The binder, a nanobody, covers a mostly loop-built surface of a bacterial DUF3788 domain-containing protein. This surface joins a segment near the target's N-terminus to nearby loops, a helix and strands, and it mixes hydrophobic side chains, charged groups and exposed backbone.

Target sequence: MAEIMALSYFDDEGKKPSDNDLAEALGKTKPFWDEIIKHIAGHNEPITEEWHFGGKNWGWTMRVVRKKRRILYLTPCDGCYTTGIILGGRAMEVVRQTDFPPEIVEIINSSKKYAEGTAIRLEIRTKENLEATKKLADIKIAN

Starting binder sequence: DVQLVESGGGLVQPGGSLRLSCAASESKFSKRNMAWYRQGPGEQRELVAVITRSGITNYADSVKGRFTISRDNAKNMVYLLMSNLRPEDTAVYYCNRYKGEPWGQGTQVTVSS

Computed backbone of the complex, before any changes:
């Protein structure tokens, strides 16, 4: 794999990231972070932002929880963020029938399968990355 | 606006050592996680080592025990000490922020028997 470890920008256990901290770290991708959260929250349904400190090797990550389901795992990085999503068999059947850009299809096809589902991880640097993430989140919510 | 200049590459025999240097012009250097990457002939660029702003290090399995990443925040420098070099370590080595862009020109390391 090209990456050794997924590192959060925020490695201080005593300081959960503030919104200003996120804006500084994510730079021009901060609106994409805000937009995916707003997208999942749609229809005035409450979501919970669960911040979790995964030790010094991982740092702070955030879980987007909707109706007690963990939808996305967000990791802030330097000028981008990554998103993780775990999709079960029904959701993956829908993914295979959904149109995605070729580089996203490659990531999905190479994603590792576990007993609890397929773990897909995307780096969010562009609007195209964000739109793909929205599609994956919608599929998870519906299945 | 961030400039990264890699140096210290060269031709070395197997089993030899080299120390790569990365000079950064970034004033917020001490707040950034830094990394070394490499790209061998016909290969994609791969992460070799990372050092967090707090000094925690991680390495690709292929270089563990042979390479050491370090940083000097006062001088805005990142280093890669490479020991027990092998022909498969031949590559252009790049320094950058972890997951950062853009890329410098890199420094060539050639390990030839």
């Amino acid at each position: 794999m090209a990456e050794i470890m997924a590192l959060s920008y925020f490695d201080d256990e005593g300081k959960k990231p503030s919104d200003n901290d996120l804006a500084e770290a994510l730079g021009k991708t901060k609106p994409f972070w805000d937009e995916i959260i707003k997208h999942i929250a749609g229809h005035n349904e409450p979501i919970t932002e669960e911040w979790h400190f995964g030790g010094k090797n991982w740092g702070w990550t955030m879980r987007v929880v909707r109706k007690k389901r963990r939808i996305l795992y967000l990791t802030p990085c330097d000028g981008c963020y990554t998103t993780g999503i775990i999709l079960g068999g029904r959701a993956m059947e829908v993914v295979r029938q959904t149109d995605f850009p070729p580089e996203i299809v490659e990531i999905i096809n190479s994603s590792k399968k576990y007993a609890e589902g397929t773990a897909i991880r995307l780096e969010i640097r562009t609007k195209e990355n964000l739109e793909a993430t929205k599609k994956l989140a919608d599929i998870k919510i519906a299945n | 606006d961030v400039q990264l200049v890699e140096s210290g590459g060269g031709l070395v025999q197997p089993g030899g050592s080299l120390r790569l240097s990365c000079a950064a012009s970034e004033s917020k250097f001490s707040k950034r996680n830094m990394a070394w990457y490499r790209q061998g002939p016909g290969e994609q660029r791969e992460l070799v080592a990372v050092i967090t702003r707090s000094g925690i290090t991680n390495y690709a399995d292929s270089v563990k025990g042979r390479f050491t990443i370090s940083r000097d925040n006062a001088k805005n420098m990142v280093y890669l000490l490479m020991s027990n070099l092998r022909p498969e370590d031949t590559a252009v080595y790049y320094c950058n922020r972890y997951k950062g862009e853009p890329w410098g020109q890199g420094t060539q390391v050639t390990v030839s028997s």

All structures here are predicted, and every binding outcome is computed from them rather than measured. Residues are numbered sequentially along each chain, not by an antibody scheme. Each design is compared with the parent, the best binder up to that point.

The framework-adjacent CDR2 substitution Y59L is likely a wash. Y59 only grazes target I4, and leucine makes no persistent contact. Binder L47 also leaves I4, and binder Y98 loses a hydrogen bond to the backbone of target M5, at no evident cost. The parent is kept.

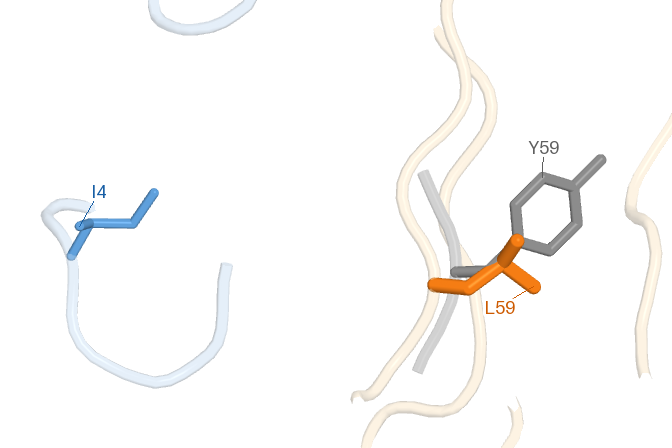
Y59L is shown near target I4, with the old side chain gray, the new one orange and target residues blue. These views use one predicted model apiece and draw its polar contacts as dashes; only those that persist from model to model count as bonds in the text.

For the CDR3 variant K99M, the predicted verdict is an improved binder. The lysine lies against target C77, C80 and T82 and forms a salt bridge with E123. Methionine gives up that bridge and the T82 contact but rests against C77, C80 and E123, keeping the backbone hydrogen bond to target R125. Binder R97 gains a hydrogen bond to the backbone of target D78. An uncharged, flexible side chain probably suits this cysteine-lined patch better than a charge. K99M is carried forward.

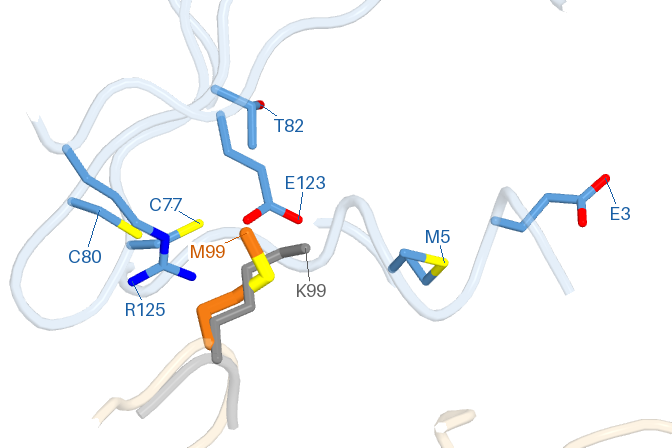
K99M is shown with target C77, C80, T82, E123 and R125.

If Y98F is made in CDR3, the binder is expected to bind worse. In this parent, Y98 lies against target L7 and hydrogen bonds to its backbone. Phenylalanine preserves the packing but not the bond, which suggests that the tyrosine hydroxyl matters. Y98 stays.

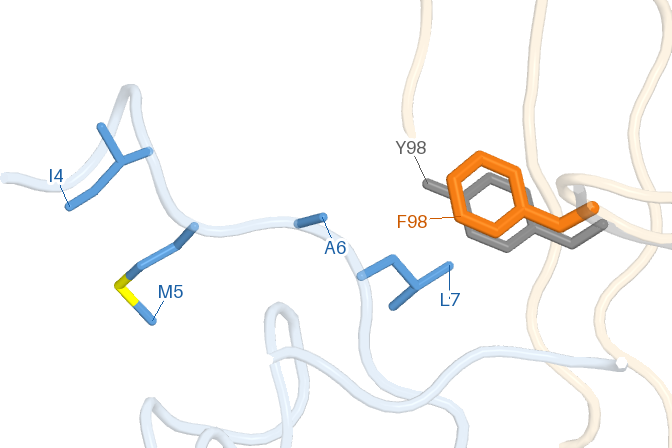
Y98F is shown with target I4, M5, A6 and L7.

R53K, in CDR2, is likely an improvement. Arginine leans on target Y9 and hydrogen bonds to both its side chain and its backbone, whereas lysine keeps only the backbone bond. The contacts do not explain the gain. This design becomes the parent.

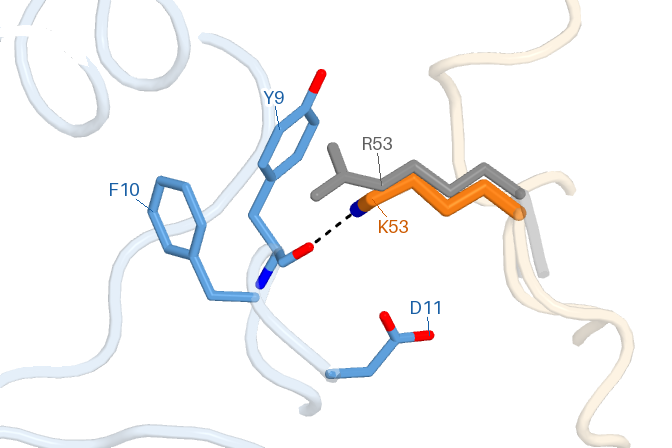
R53K is shown with target Y9, F10 and D11.

The CDR3 variant R97E is modelled as a severely impaired binder. A salt bridge with target D78 gives way to two negative charges side by side. Hydrogen bonds from binder K31 to target Y9 and from binder S54 to target D11 also vanish, so repulsion may unsettle the wider interface. The substitution is dropped.

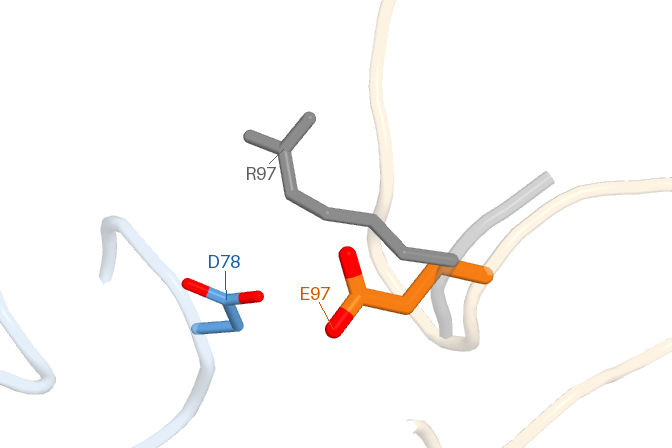
R97E is shown with target D78.

With N33R in CDR1, the binder is predicted to bind worse. Arginine retains the asparagine's contact with target L7 and adds hydrogen bonds to the backbone of target S8 and N57. However, binder K31 and K53 lose their bonds to target Y9, and binder T52 leaves L7. The long side chain seems to gain its contacts at its neighbors' expense, and the parent stands.

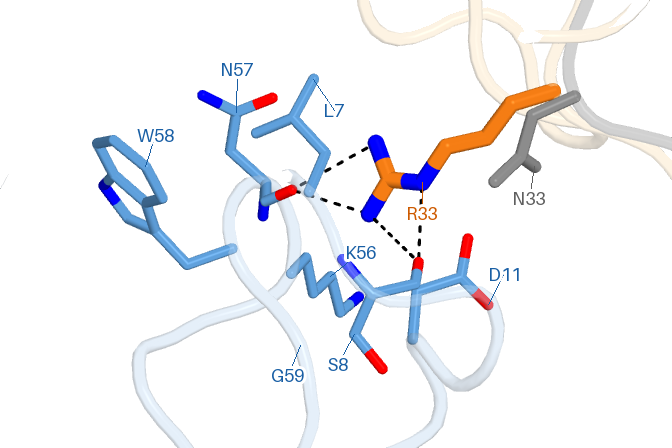
N33R is shown with target L7, S8, D11, K56 and N57.

T57S, in CDR2, likely makes no difference. Neither threonine nor serine is in lasting contact with the target, so removing a methyl group changes little. T57 is retained.

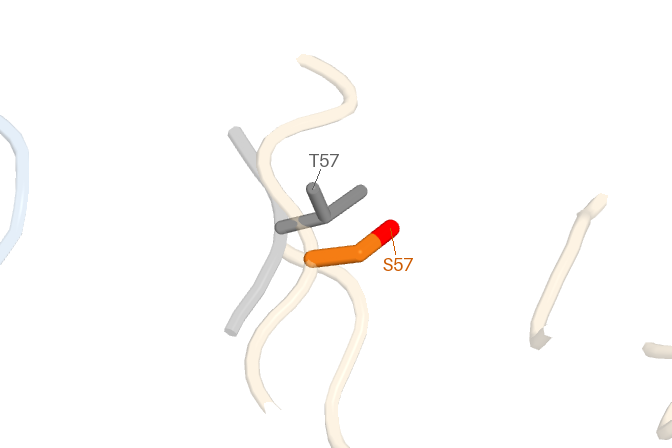
T57S is shown with no target residue close enough to draw.

The double variant R97H with Y98I is predicted to be a greatly impaired binder. In the parent, R97 pairs with target D78 and Y98 holds target L7. The variant cannot be placed reliably on the target, so its contacts are unknown, and this design cannot divide the blame between the substitutions. Neither is kept.

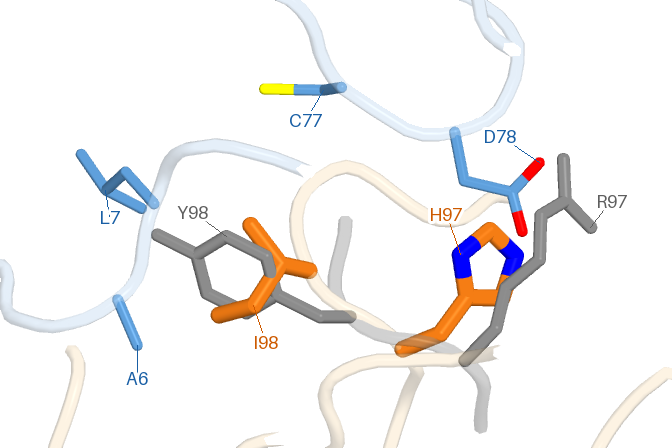
R97H and Y98I are shown with target A6, L7, C77 and D78.

If K31R is made in CDR1, the binder is expected to bind about equally well. The backbone hydrogen bond to target Y9 persists, and arginine adds a salt bridge with target E24. That bridge brings no clear benefit, perhaps because binder K28 already pairs with E24 in the starting complex. The parent is unchanged.

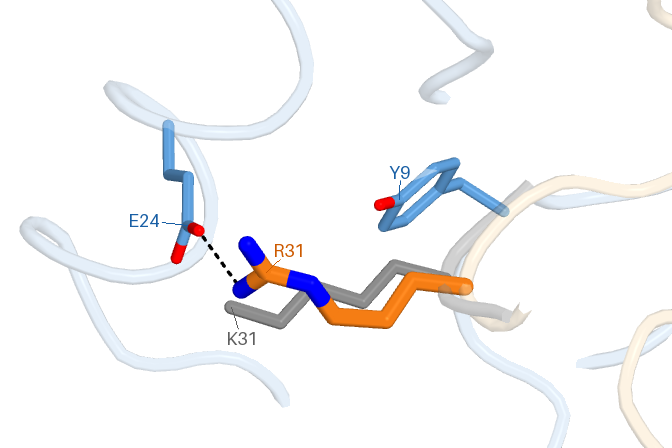
K31R is shown with target Y9 and E24.

N33I is likely a setback. Isoleucine touches target L7 as asparagine does, but binder T52 loses L7 and binder S54 loses its hydrogen bond to target D11. Like arginine, the branched side chain appears to disturb CDR2, and it is not adopted.

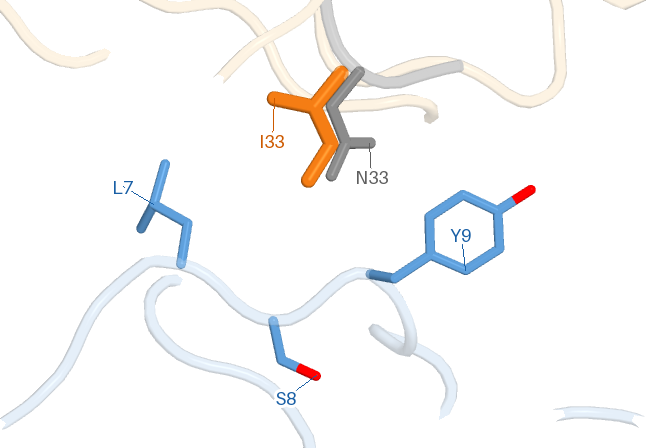
N33I is shown with target L7, S8 and Y9.

The computed verdict on K53L is an impaired binder. Leucine can rest against target Y9, but it cannot replace the lysine's hydrogen bond to the Y9 backbone. Since both arginine and lysine make that bond, a donor seems more useful here than hydrophobic contact. K53 remains.

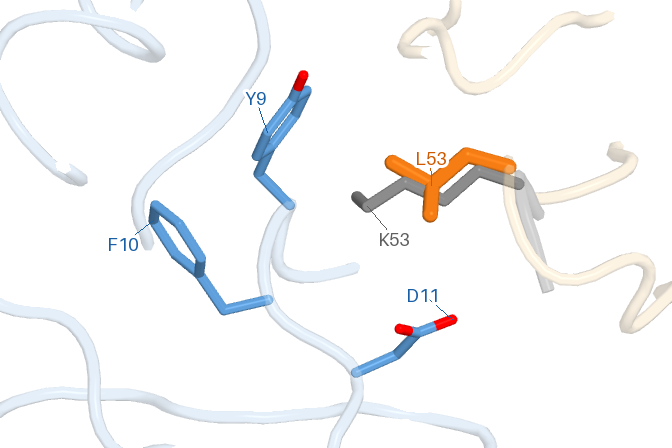
K53L is shown with target Y9, F10 and D11.

With Y98P, the binder is predicted to bind far worse. Proline makes no hydrogen bond to target L7 and scarcely reaches it. Binder T52 also loses L7, and binder M99 loses target C80. Removing the aromatic ring and constraining the CDR3 backbone may both contribute. The design is set aside.

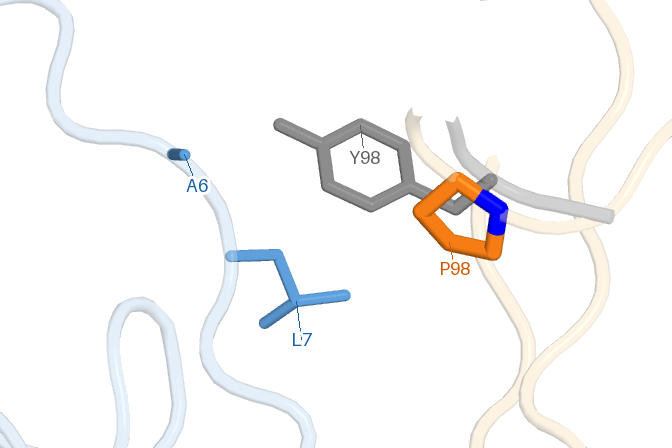
Y98P is shown with target A6 and L7.

R97A is likely neutral. Alanine still touches target D78 but forms no salt bridge. The bridge thus appears dispensable, which suggests that R97E suffers from the added negative charge more than from the loss of arginine. The parent keeps R97.

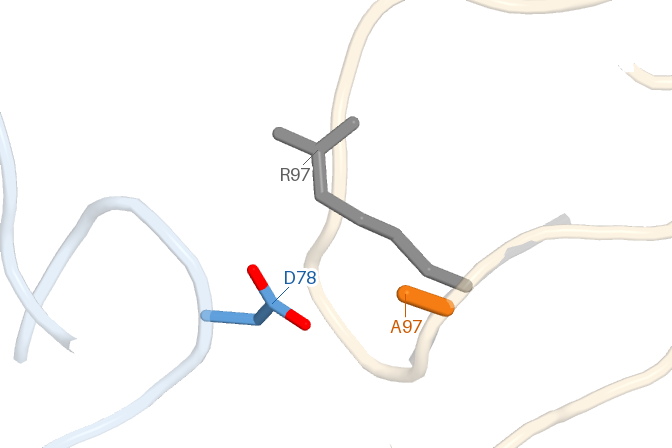
R97A is shown with target D78.

The CDR3 variant E101R is modelled as an improved binder. Glutamate lies against target R125. Arginine keeps that contact and adds a salt bridge with target E123, the partner given up with K99M. The bridge presumably outweighs both the like charge of R125 nearby and the lost contact between binder T52 and target L7. E101R joins the parent.

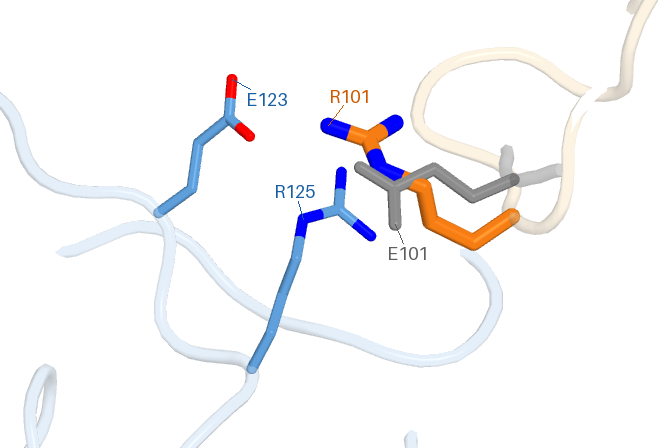
E101R is shown with target E123 and R125.

If N33H and I56Y are made together, the binder is expected to bind better. In this parent, N33 only brushes target S8, whereas histidine nestles against target L7, Y9 and D11 and hydrogen bonds to the S8 backbone. In CDR2, binder Y56 lies against target K56, as isoleucine does. The new contacts arise at position 33, but neither substitution is tested alone, so the gain belongs to the pair. Both are carried forward.

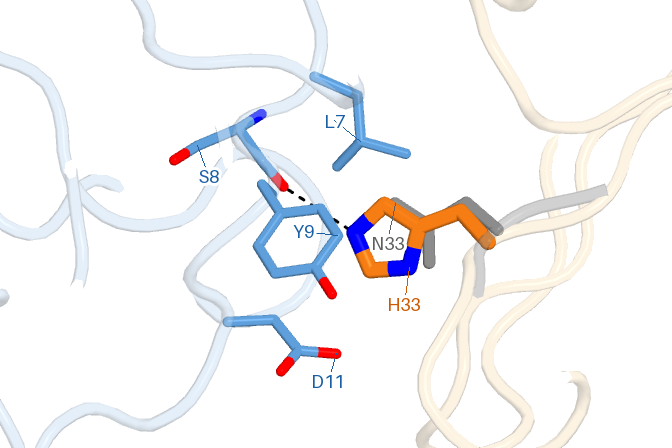
N33H is shown with target L7, S8, Y9 and D11.

H33F is likely a step back. Phenylalanine touches target S8, Y9 and D11 but loses L7 and the hydrogen bond to the S8 backbone. Binder V50 picks up L7, and binder K53 gains contact with Y9 and trades its packing against D11 for a salt bridge, while binder K28 loses its bridge to target E24. A compact ring that can hydrogen bond seems to fit better than a purely hydrophobic one. H33 stays.

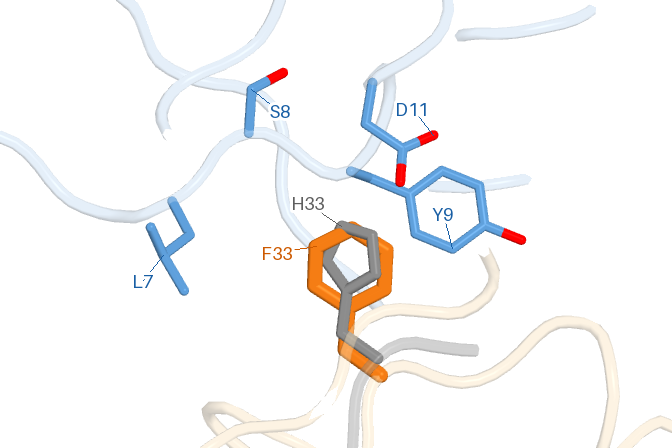
H33F is shown with target L7, S8, Y9 and D11.

For Y98I alone, the predicted verdict is a strongly impaired binder. Tyrosine now covers target A6 and L7 and bonds to the L7 backbone, whereas isoleucine only skims L7 and D78. Binder H33, L47 and T52 gain contacts with target Y9, I4 and D11, respectively, but the K28 bridge to target E24 and the K53 packing against D11 are lost. Y98I could therefore account for the poor result of the earlier double variant, although the effect of R97H remains unknown. The parent is retained.

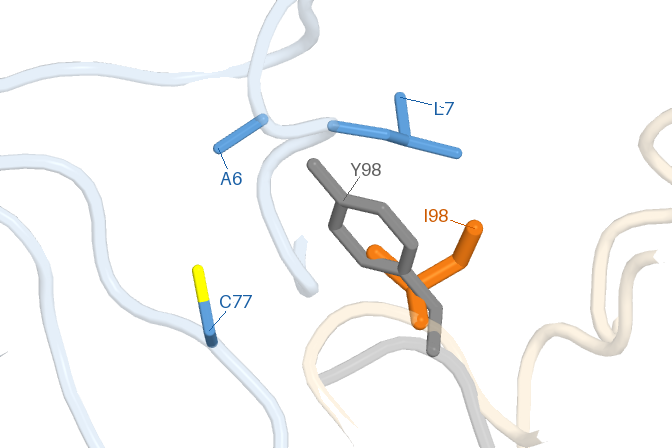
Y98I is shown with target A6, L7 and C77.

The best design overall carries N33H, R53K, I56Y, K99M and E101R. It is predicted to bind far better than the starting nanobody, and its interface is modelled with confidence.

Final binder sequence: DVQLVESGGGLVQPGGSLRLSCAASESKFSKRHMAWYRQGPGEQRELVAVITKSGYTNYADSVKGRFTISRDNAKNMVYLLMSNLRPEDTAVYYCNRYMGRPWGQGTQVTVSS

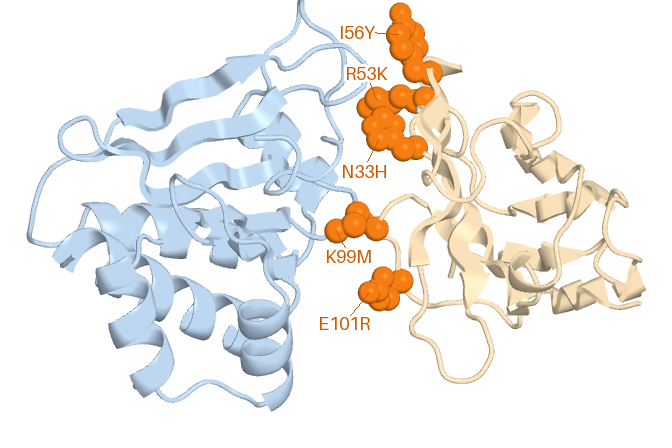
The final complex is shown with the target pale blue, the binder pale orange and the side chains that differ from the start as orange spheres.

The predictions favor a binder that both covers the target's N-terminal segment, from A6 to D11, and hydrogen bonds to its exposed backbone. Binder position 98 calls for tyrosine, with its ring against A6 and L7 and its hydroxyl available for bonding. Phenylalanine is predicted to weaken binding, and isoleucine or proline to weaken it greatly. Histidine is favored at 33, alongside tyrosine at 56, while arginine, isoleucine and phenylalanine at 33 each fall short of their parents. Position 53 prefers a donor for the target Y9 backbone, with lysine ahead of arginine and leucine best avoided.

On the neighboring patch, the predictions favor methionine at 99 against target C77 and C80, and arginine at 101 to pair with target E123. Position 97 accepts arginine or alanine, but an acidic residue beside target D78 should be avoided. The substitutions tried at 31, 57 and 59 make little predicted difference, and added contacts are not favored when they displace those that neighboring residues already make.